The difficulty with this site is that it asks for two kinds of chemistry side by side. One part is greasy and uneven, with aliphatic and aromatic side chains next to loop backbone that still wants hydrogen-bond partners. The other is crowded with arginines, which reward acids only if they are well placed. A small helical binder has to serve both at once. The target is an alpha/beta hydrolase fold-3 domain-containing protein from Corynebacterium. Every structure and every outcome here is computed by a prediction model; nothing has been measured in an assay.

Target sequence: MDVARPKWRPVDIEELSCSFEDQAFRARVITPRGDGAPAEPRPVVMWIHGGGHLLGGPAMHDPQTSLIASELGAIVIAPRYHKSTQKPFPADLEECYAALRWMQENGELLGADTSRIAVAGDSAGGGLAAGLAQRTVDEDHPIRALGLVYPMLDHRTIVKEGAVGQFICPPNLNRGAWDMYLGKDHLGTPLPPYASPATRSDHSGMPPTWIGVGDIDLFHDESVAFATALQDAGVETTLDVYAGAYHGFDQVRPRAPQSRRMLGDLIEHLGSHL

Starting binder: SLKEIEKEAEELIDEALESDDPLDMDLEEFTSSVFFKFMDMLDERSDLDYDELEDLKEDMFDTVEERYEEKVR

The binder works through its third and fourth helices. Helix 3 lies along the target's Leu55, Met60, Phe167 and Ile168, and its Asp43 pairs with the target's Arg80. Helix 4 faces the target's Trp8, Pro63 and the arginines at 253 and 255. Each candidate below is compared with the reference, meaning the best design so far.

The first candidate carries Y50F and L53M, both on helix 4. With them, the binder is predicted to attach to the target more firmly, so it becomes the reference. Tyr50 hydrogen-bonds to the backbone of the target's Trp8 and packs on Trp8, Arg9, Pro63 and Ser66. Phe50 gives up that bond but keeps those neighbors and adds Val11, Ile13 and Asp62. Met53 stays on Pro63, as Leu53 did. A plausible reading is that a purely nonpolar ring suits this pocket, though the two substitutions are not separated.

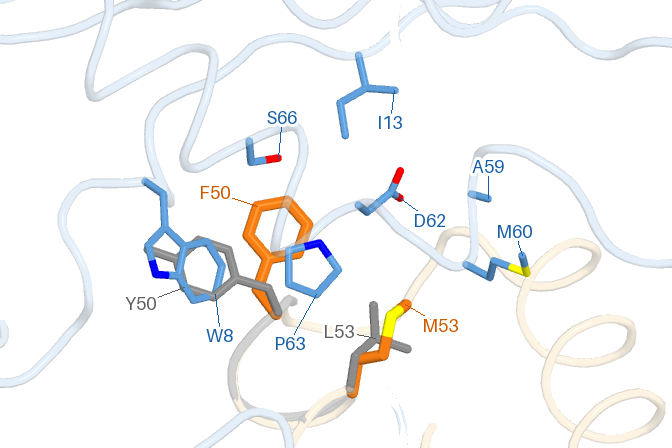
Binder substitutions Y50F and L53M, old side chains in gray and new in orange, near the target's Trp8, Ile13, Met60 and Pro63 in blue. In every panel, a dashed line is a polar contact in that particular model; some don't hold up in repeat predictions, and the text doesn't count them.

Next come E10N on helix 1, E28A on helix 3 and E54Y on helix 4. The complex this candidate forms is predicted to be looser than the reference's, which stays in place. Residue 10 touches nothing on the target, and Ala28 still packs on Phe167. Glu54 packs on Pro63, Pro254 and Arg255 and forms salt bridges with Arg255 and Arg260; Tyr54 keeps the packing but loses both salt bridges. The lost charge pairing is the likeliest cause, but the bundle doesn't prove it.

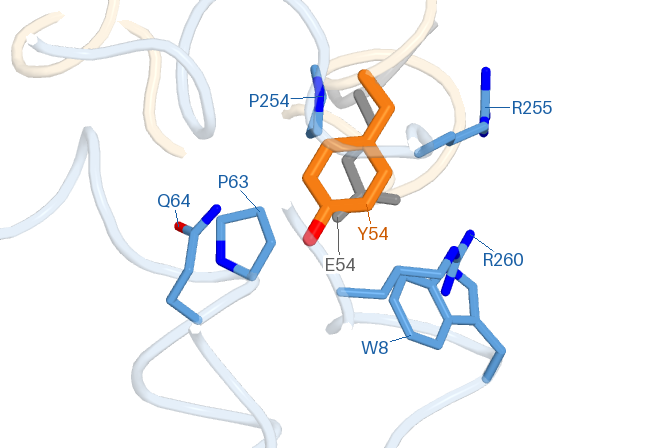
Binder substitution E54Y beside the target's Pro63, Pro254, Arg255 and Arg260.

The third candidate combines E28A on helix 3 with M60V, V64I and E65Q on helix 4. Together these are predicted to favor binding, and the candidate becomes the reference. Glu28 packs only on the target's Phe167, while Ala28 reaches Gln166, Phe167 and Pro170. Gln65 makes slight contact with Phe167, and positions 60 and 64 touch nothing before or after. Nearby, the binder's Glu29 gains a hydrogen bond to Asn172. Perhaps a small, uncharged residue at 28 lets the helix sit better against this loop, but the credit is shared.

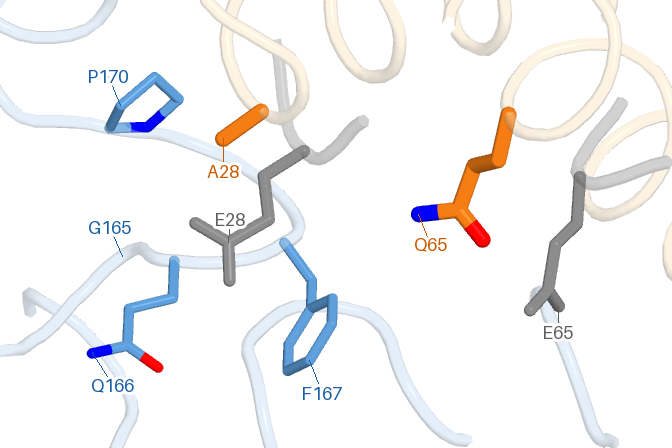
Binder substitutions E28A and E65Q near the target's Gly165, Gln166, Phe167 and Pro170.

Now D40E on helix 3, with E54D, K57D and E58K on helix 4. Carrying these, the binder is predicted to attach far less firmly, and the reference stands. The model finds no placement it trusts, so there are no new contacts to read. In the reference, Asp40 bonds to the backbone of the target's Gly56, Glu54 pairs with Arg255, Lys57 bonds to Gln251 and the backbone of Met60, and Glu58 pairs with Arg253. K57D and E58K both reverse a charge, and E58K sets lysine against arginine, which probably hurts.

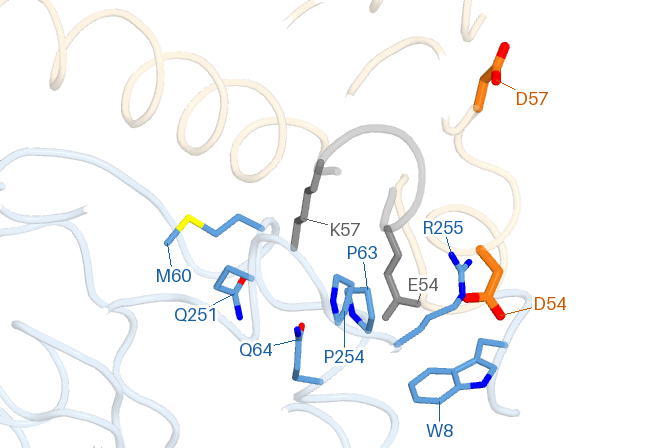
Binder substitutions E54D and K57D, laid onto the earlier design's pose, near the target's Met60, Pro63, Gln251 and Arg255.

The next candidate has S33M and F36L on helix 3 and S46P in the loop that follows. Its complex with the target is predicted to be tighter than the reference's, and it takes over as the reference. Phe36 packs on the target's Ile168, whereas Leu36 lightly meets Gly51 and Leu55. Met33 grazes Leu173 just as Ser33 did, and Pro46 adds light contact with Ala59 and Asp62 to the existing one with Arg28. These changes are too modest to explain the gain.

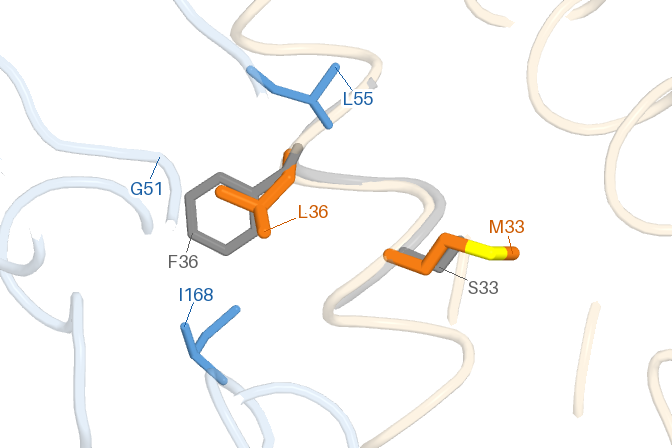
Binder substitutions F36L and S33M near the target's Gly51, Leu55 and Ile168.

T31S and S32R on helix 3 come next, with Q65E on helix 4. This trio is predicted to disfavor binding strongly, and the reference is kept. Ser32 hydrogen-bonds to the backbone of the target's Phe167 and Cys169; Arg32 packs on Ile168 and Pro170 instead, without those bonds. Residues 31 and 65 each lose a slight contact with Phe167, and Glu29 loses its bond to Asn172. A long, charged side chain is likely a poor stand-in for a small hydroxyl here.

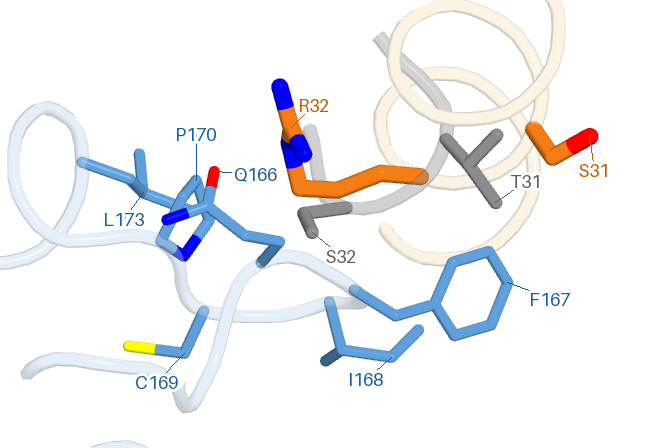
Binder substitutions S32R and T31S near the target's Phe167, Ile168, Cys169 and Pro170.

Another candidate brings L36E on helix 3, L48F in the loop and F50Y on helix 4. With these, the binder is predicted to attach less firmly, and the reference remains. Glu36 only brushes the target's Leu55 and Ile168, and Phe48 loses a faint contact with Trp8. Tyr50 keeps its neighbors and gains a hydrogen bond to Ser66, while a backbone-to-backbone bond between residue 50 and Lys7 disappears. An acid facing aliphatic side chains is a reasonable suspect, but the trial can't single it out.

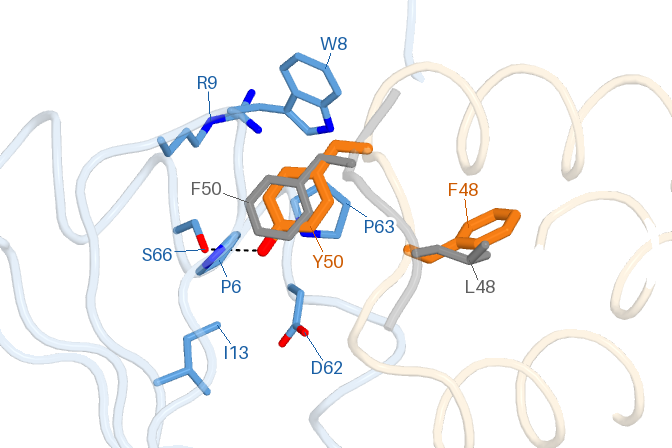
Binder substitutions F50Y and L48F near the target's Trp8, Arg9, Pro63 and Ser66.

E8K on helix 1 and E54Y on helix 4 are tried together. The resulting complex is predicted to be looser than the reference's, so nothing is carried forward. Residue 8 has no target contact in either form. Tyr54 packs on the target's Pro63, Pro254 and Arg255, but Glu54's salt bridge with Arg255 is gone. As before, packing doesn't seem to make up for the missing charge pair.

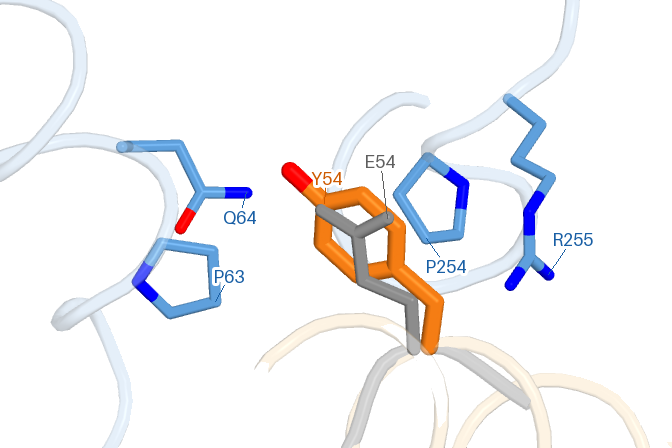
Binder substitution E54Y near the target's Pro63, Gln64, Pro254 and Arg255.

Then A28S on helix 3, with E54G and D55N on helix 4. The set is predicted to disfavor binding by a wide margin, and the reference holds. The binder settles in a different pose, where Ser28 packs on the target's Leu55 and bonds to the backbone of Gly56, while residues 54 and 55 touch nothing. In the reference, Glu54 and Asp55 both pair with Arg255. Removing two acids that face the same arginine may be what frees the binder to move.

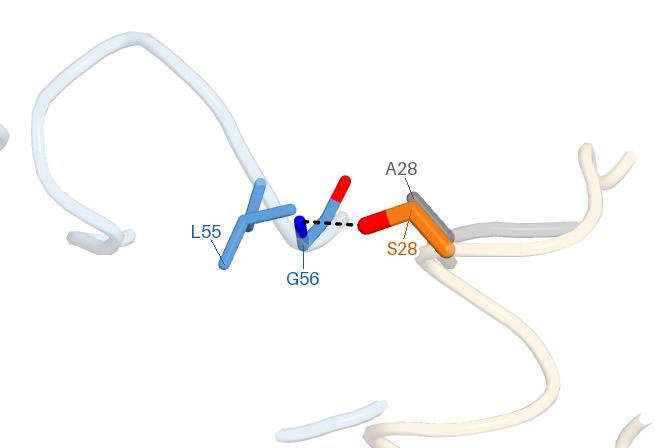
Binder substitution A28S, with the old binder laid onto the new pose, near the target's Leu55 and Gly56.

The next candidate changes I5V and L12I on helix 1 and E44K at the end of helix 3. Carrying them, the binder is predicted to attach more firmly, and it becomes the reference. None of the three positions contacts the target before or after. Leu36 now packs more fully on the target's Leu55, but the contacts don't really explain the improvement.

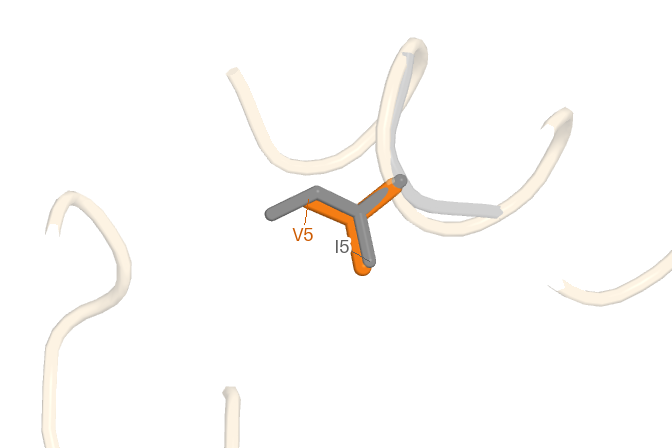
Binder substitution I5V, with no target residue close enough to be drawn.

L36Q on helix 3 is paired with K57F on helix 4. The complex is predicted to be far looser than the reference's, and the reference stays. Again the model commits to no placement. What is at stake is Leu36's packing on the target's Gly51 and Leu55, and Lys57's hydrogen bonds to Gln251 and the backbone of Met60. Phenylalanine's side chain can't form such bonds, and glutamine is more polar than leucine; either could contribute.

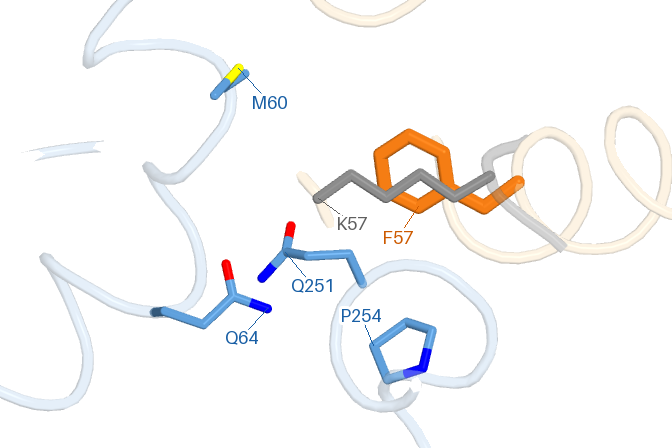
Binder substitution K57F, laid onto the earlier design's pose, near the target's Met60, Gln64, Gln251 and Pro254.

E10N on helix 1, T31S on helix 3 and E54Y on helix 4 form the next set. They are predicted to disfavor binding strongly, leaving the reference unchanged. Residue 10 is clear of the target, and Ser31 touches Phe167 as lightly as Thr31 did. Tyr54 gains packing on Pro63 but loses the salt bridge with Arg255. Ala28 also loses Gln166 and Pro170. The missing charge pair is again the clearest local change.

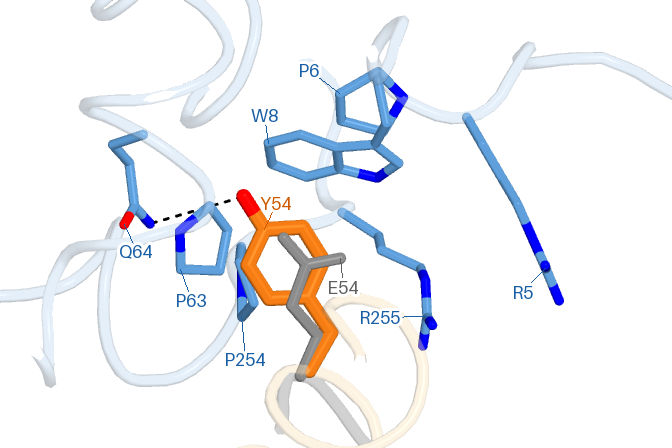
Binder substitution E54Y near the target's Trp8, Pro63, Pro254 and Arg255.

Here the substitutions are D43E on helix 3 and D51E, E58P and F61H on helix 4. With all four, the binder is predicted to attach far less firmly, and the reference is retained. No trustworthy pose emerges. In the reference, Asp43 bonds to the backbone of the target's Ala59 and pairs with Arg80, Asp51 pairs with Arg255, Glu58 packs on Arg253 and Pro254, and Phe61 packs on Ile168 and Val252. Proline in mid-helix commonly disrupts the helix, so E58P is a strong suspect, though not an isolated one.

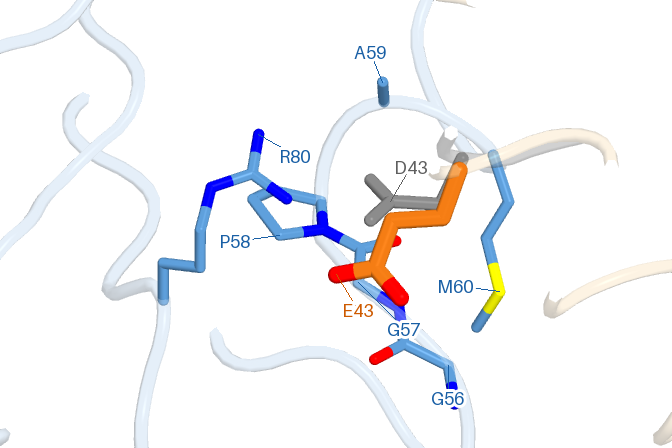
Binder substitution D43E, laid onto the earlier design's pose, near the target's Gly57, Ala59, Met60 and Arg80.

F35L, M39K and L42E on helix 3 are combined with D51E on helix 4. The complex is predicted to be much looser than the reference's, which remains. Leu35 swaps Gln251 for Ile168 and keeps Val252, Lys39 holds Met60 and Gln251, and Glu42 packs on Met60. Glu51 pairs with the target's Arg5 but loses both the salt bridge and the backbone hydrogen bond to Arg255. The extra length of glutamate may misplace the charge.

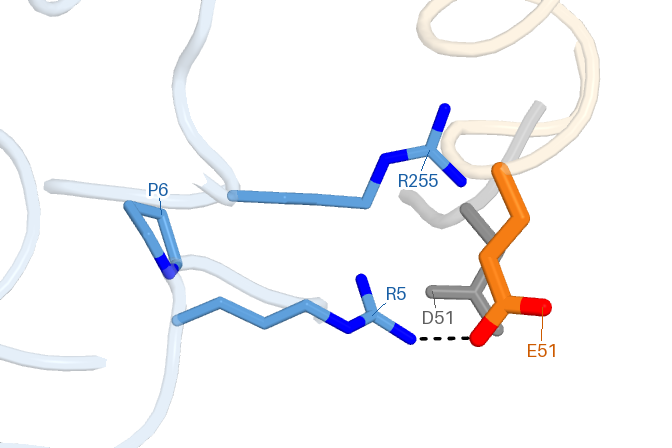
Binder substitution D51E near the target's Arg5, Pro6 and Arg255.

E10N on helix 1 now joins E54Y and E69R on helix 4. This combination is predicted to disfavor binding by a large margin, so the reference is untouched. Positions 10 and 69 have no target contact in either form. The pose shifts, Tyr54 ends up touching nothing, and both Ala28's packing on Gln166 and Pro170 and Ser32's bond to the backbone of Cys169 are lost. Losing Glu54's pairing with Arg255 fits the result.

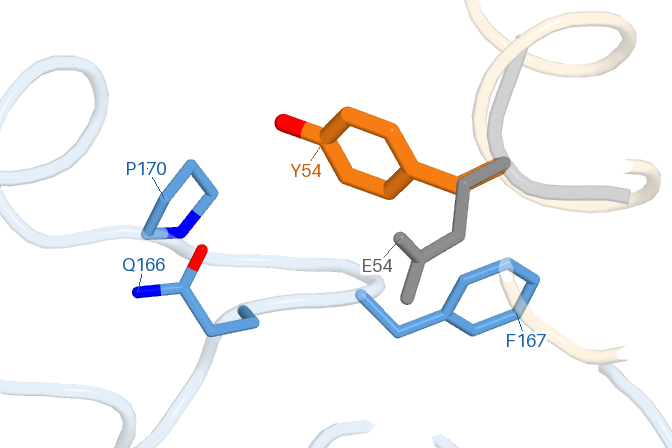
Binder substitution E54Y, with the old binder laid onto the new pose, near the target's Gln166, Phe167 and Pro170.

Next, L36A and L42E on helix 3 with F50Y and D51A on helix 4. Bearing these, the binder is predicted to attach far less firmly, and the reference stands. Ala36 barely reaches the target's Leu55, and Tyr50 packs on Trp8 and Pro63 but no longer on Asp62 or Ser66. Ala51 still packs on Arg5 but has lost both links to Arg255. Alanine has no charge to offer an arginine, which is probably part of the loss.

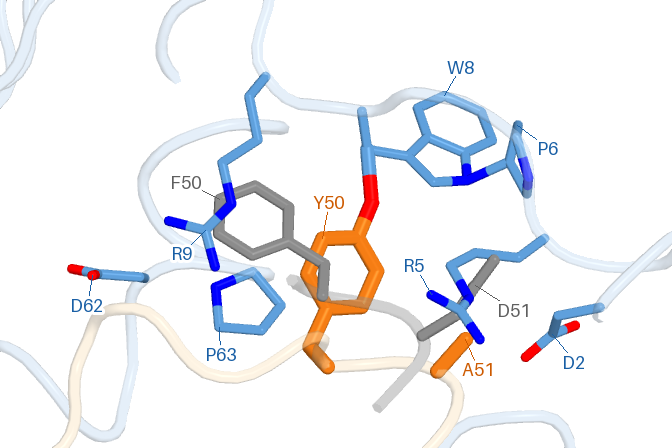
Binder substitutions F50Y and D51A near the target's Arg5, Trp8, Asp62 and Pro63.

L36Y, D40I and D43T on helix 3 are tried with D55Y on helix 4. The complex is predicted to be far looser than the reference's, and the reference is kept. Tyr36 packs on Gly51, Leu55 and Ile168, so contact there is not lacking. But Ile40 gives up the bond to the backbone of Gly56, Thr43 loses the bond to the backbone of Ala59 and the pairing with Arg80, and Tyr55 loses its pairing with Arg255. Three acids vanish at once, and that is the likely problem.

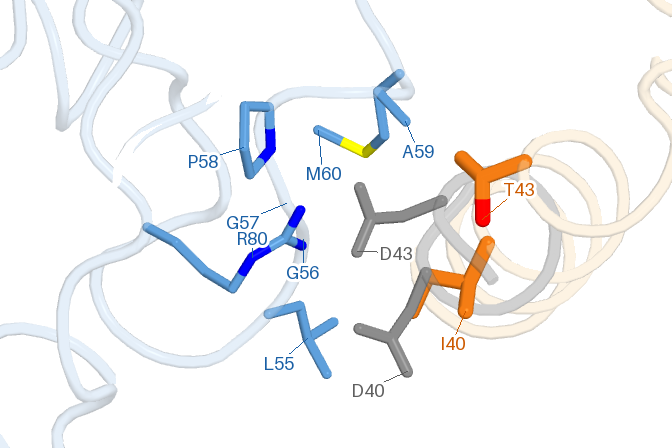
Binder substitutions D43T and D40I near the target's Leu55, Gly56, Ala59 and Arg80.

The best design is therefore the one that added I5V, L12I and E44K to the earlier gains, and it is predicted to be far better than the starting binder.

Final binder: SLKEVEKEAEEIIDEALESDDPLDMDLAEFTSMVFLKFMDMLDKRPDLDFDEMEDLKEDVFDTIQERYEEKVR

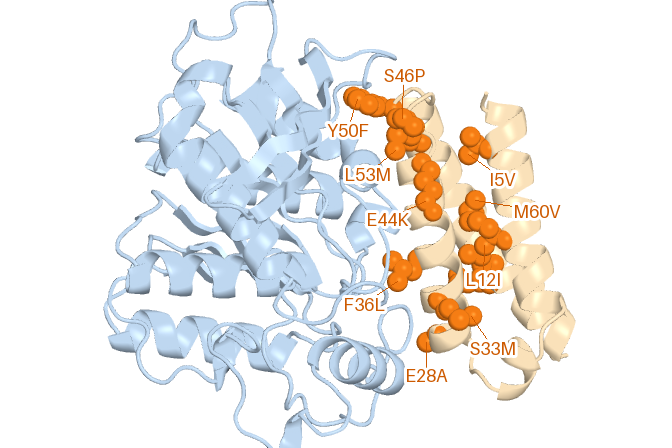
The whole final complex, target in pale blue and binder in pale orange, with the side chains that differ from the start as orange spheres.

As for what this target wants, the predictions favor acids kept exactly where they are. Asp43 serves Arg80 and the backbone of Ala59, Asp40 serves the backbone of Gly56, and Asp51, Glu54 and Asp55 gather around Arg255. Every set that alters one of these does worse, even when aspartate and glutamate merely trade places. Position 54 has the best evidence: tyrosine fails there in four different combinations, and in one its only companion is far from the target.

On the greasy side, the predictions favor leucine at 36, with Phe35, Met39 and Phe61 around it; glutamate, glutamine, alanine and tyrosine at 36 all appear in losing sets. Phenylalanine looks better than tyrosine at 50, since the swap one way sits in a winning set and the reverse in two losing ones. Small residues seem to suit the Phe167 loop, namely alanine at 28 and serine at 32, where the serine hydroxyl can reach backbone. Lys57 is best left as a hydrogen-bonding side chain.

What to avoid is trading a paired acid for an aromatic, putting charge at 36 or bulk at 32, and placing proline within helix 4. Most of these substitutions were tried in company, so treat each as a strong hint rather than a proven rule. The gains at positions that never touch the target remain unexplained by contacts.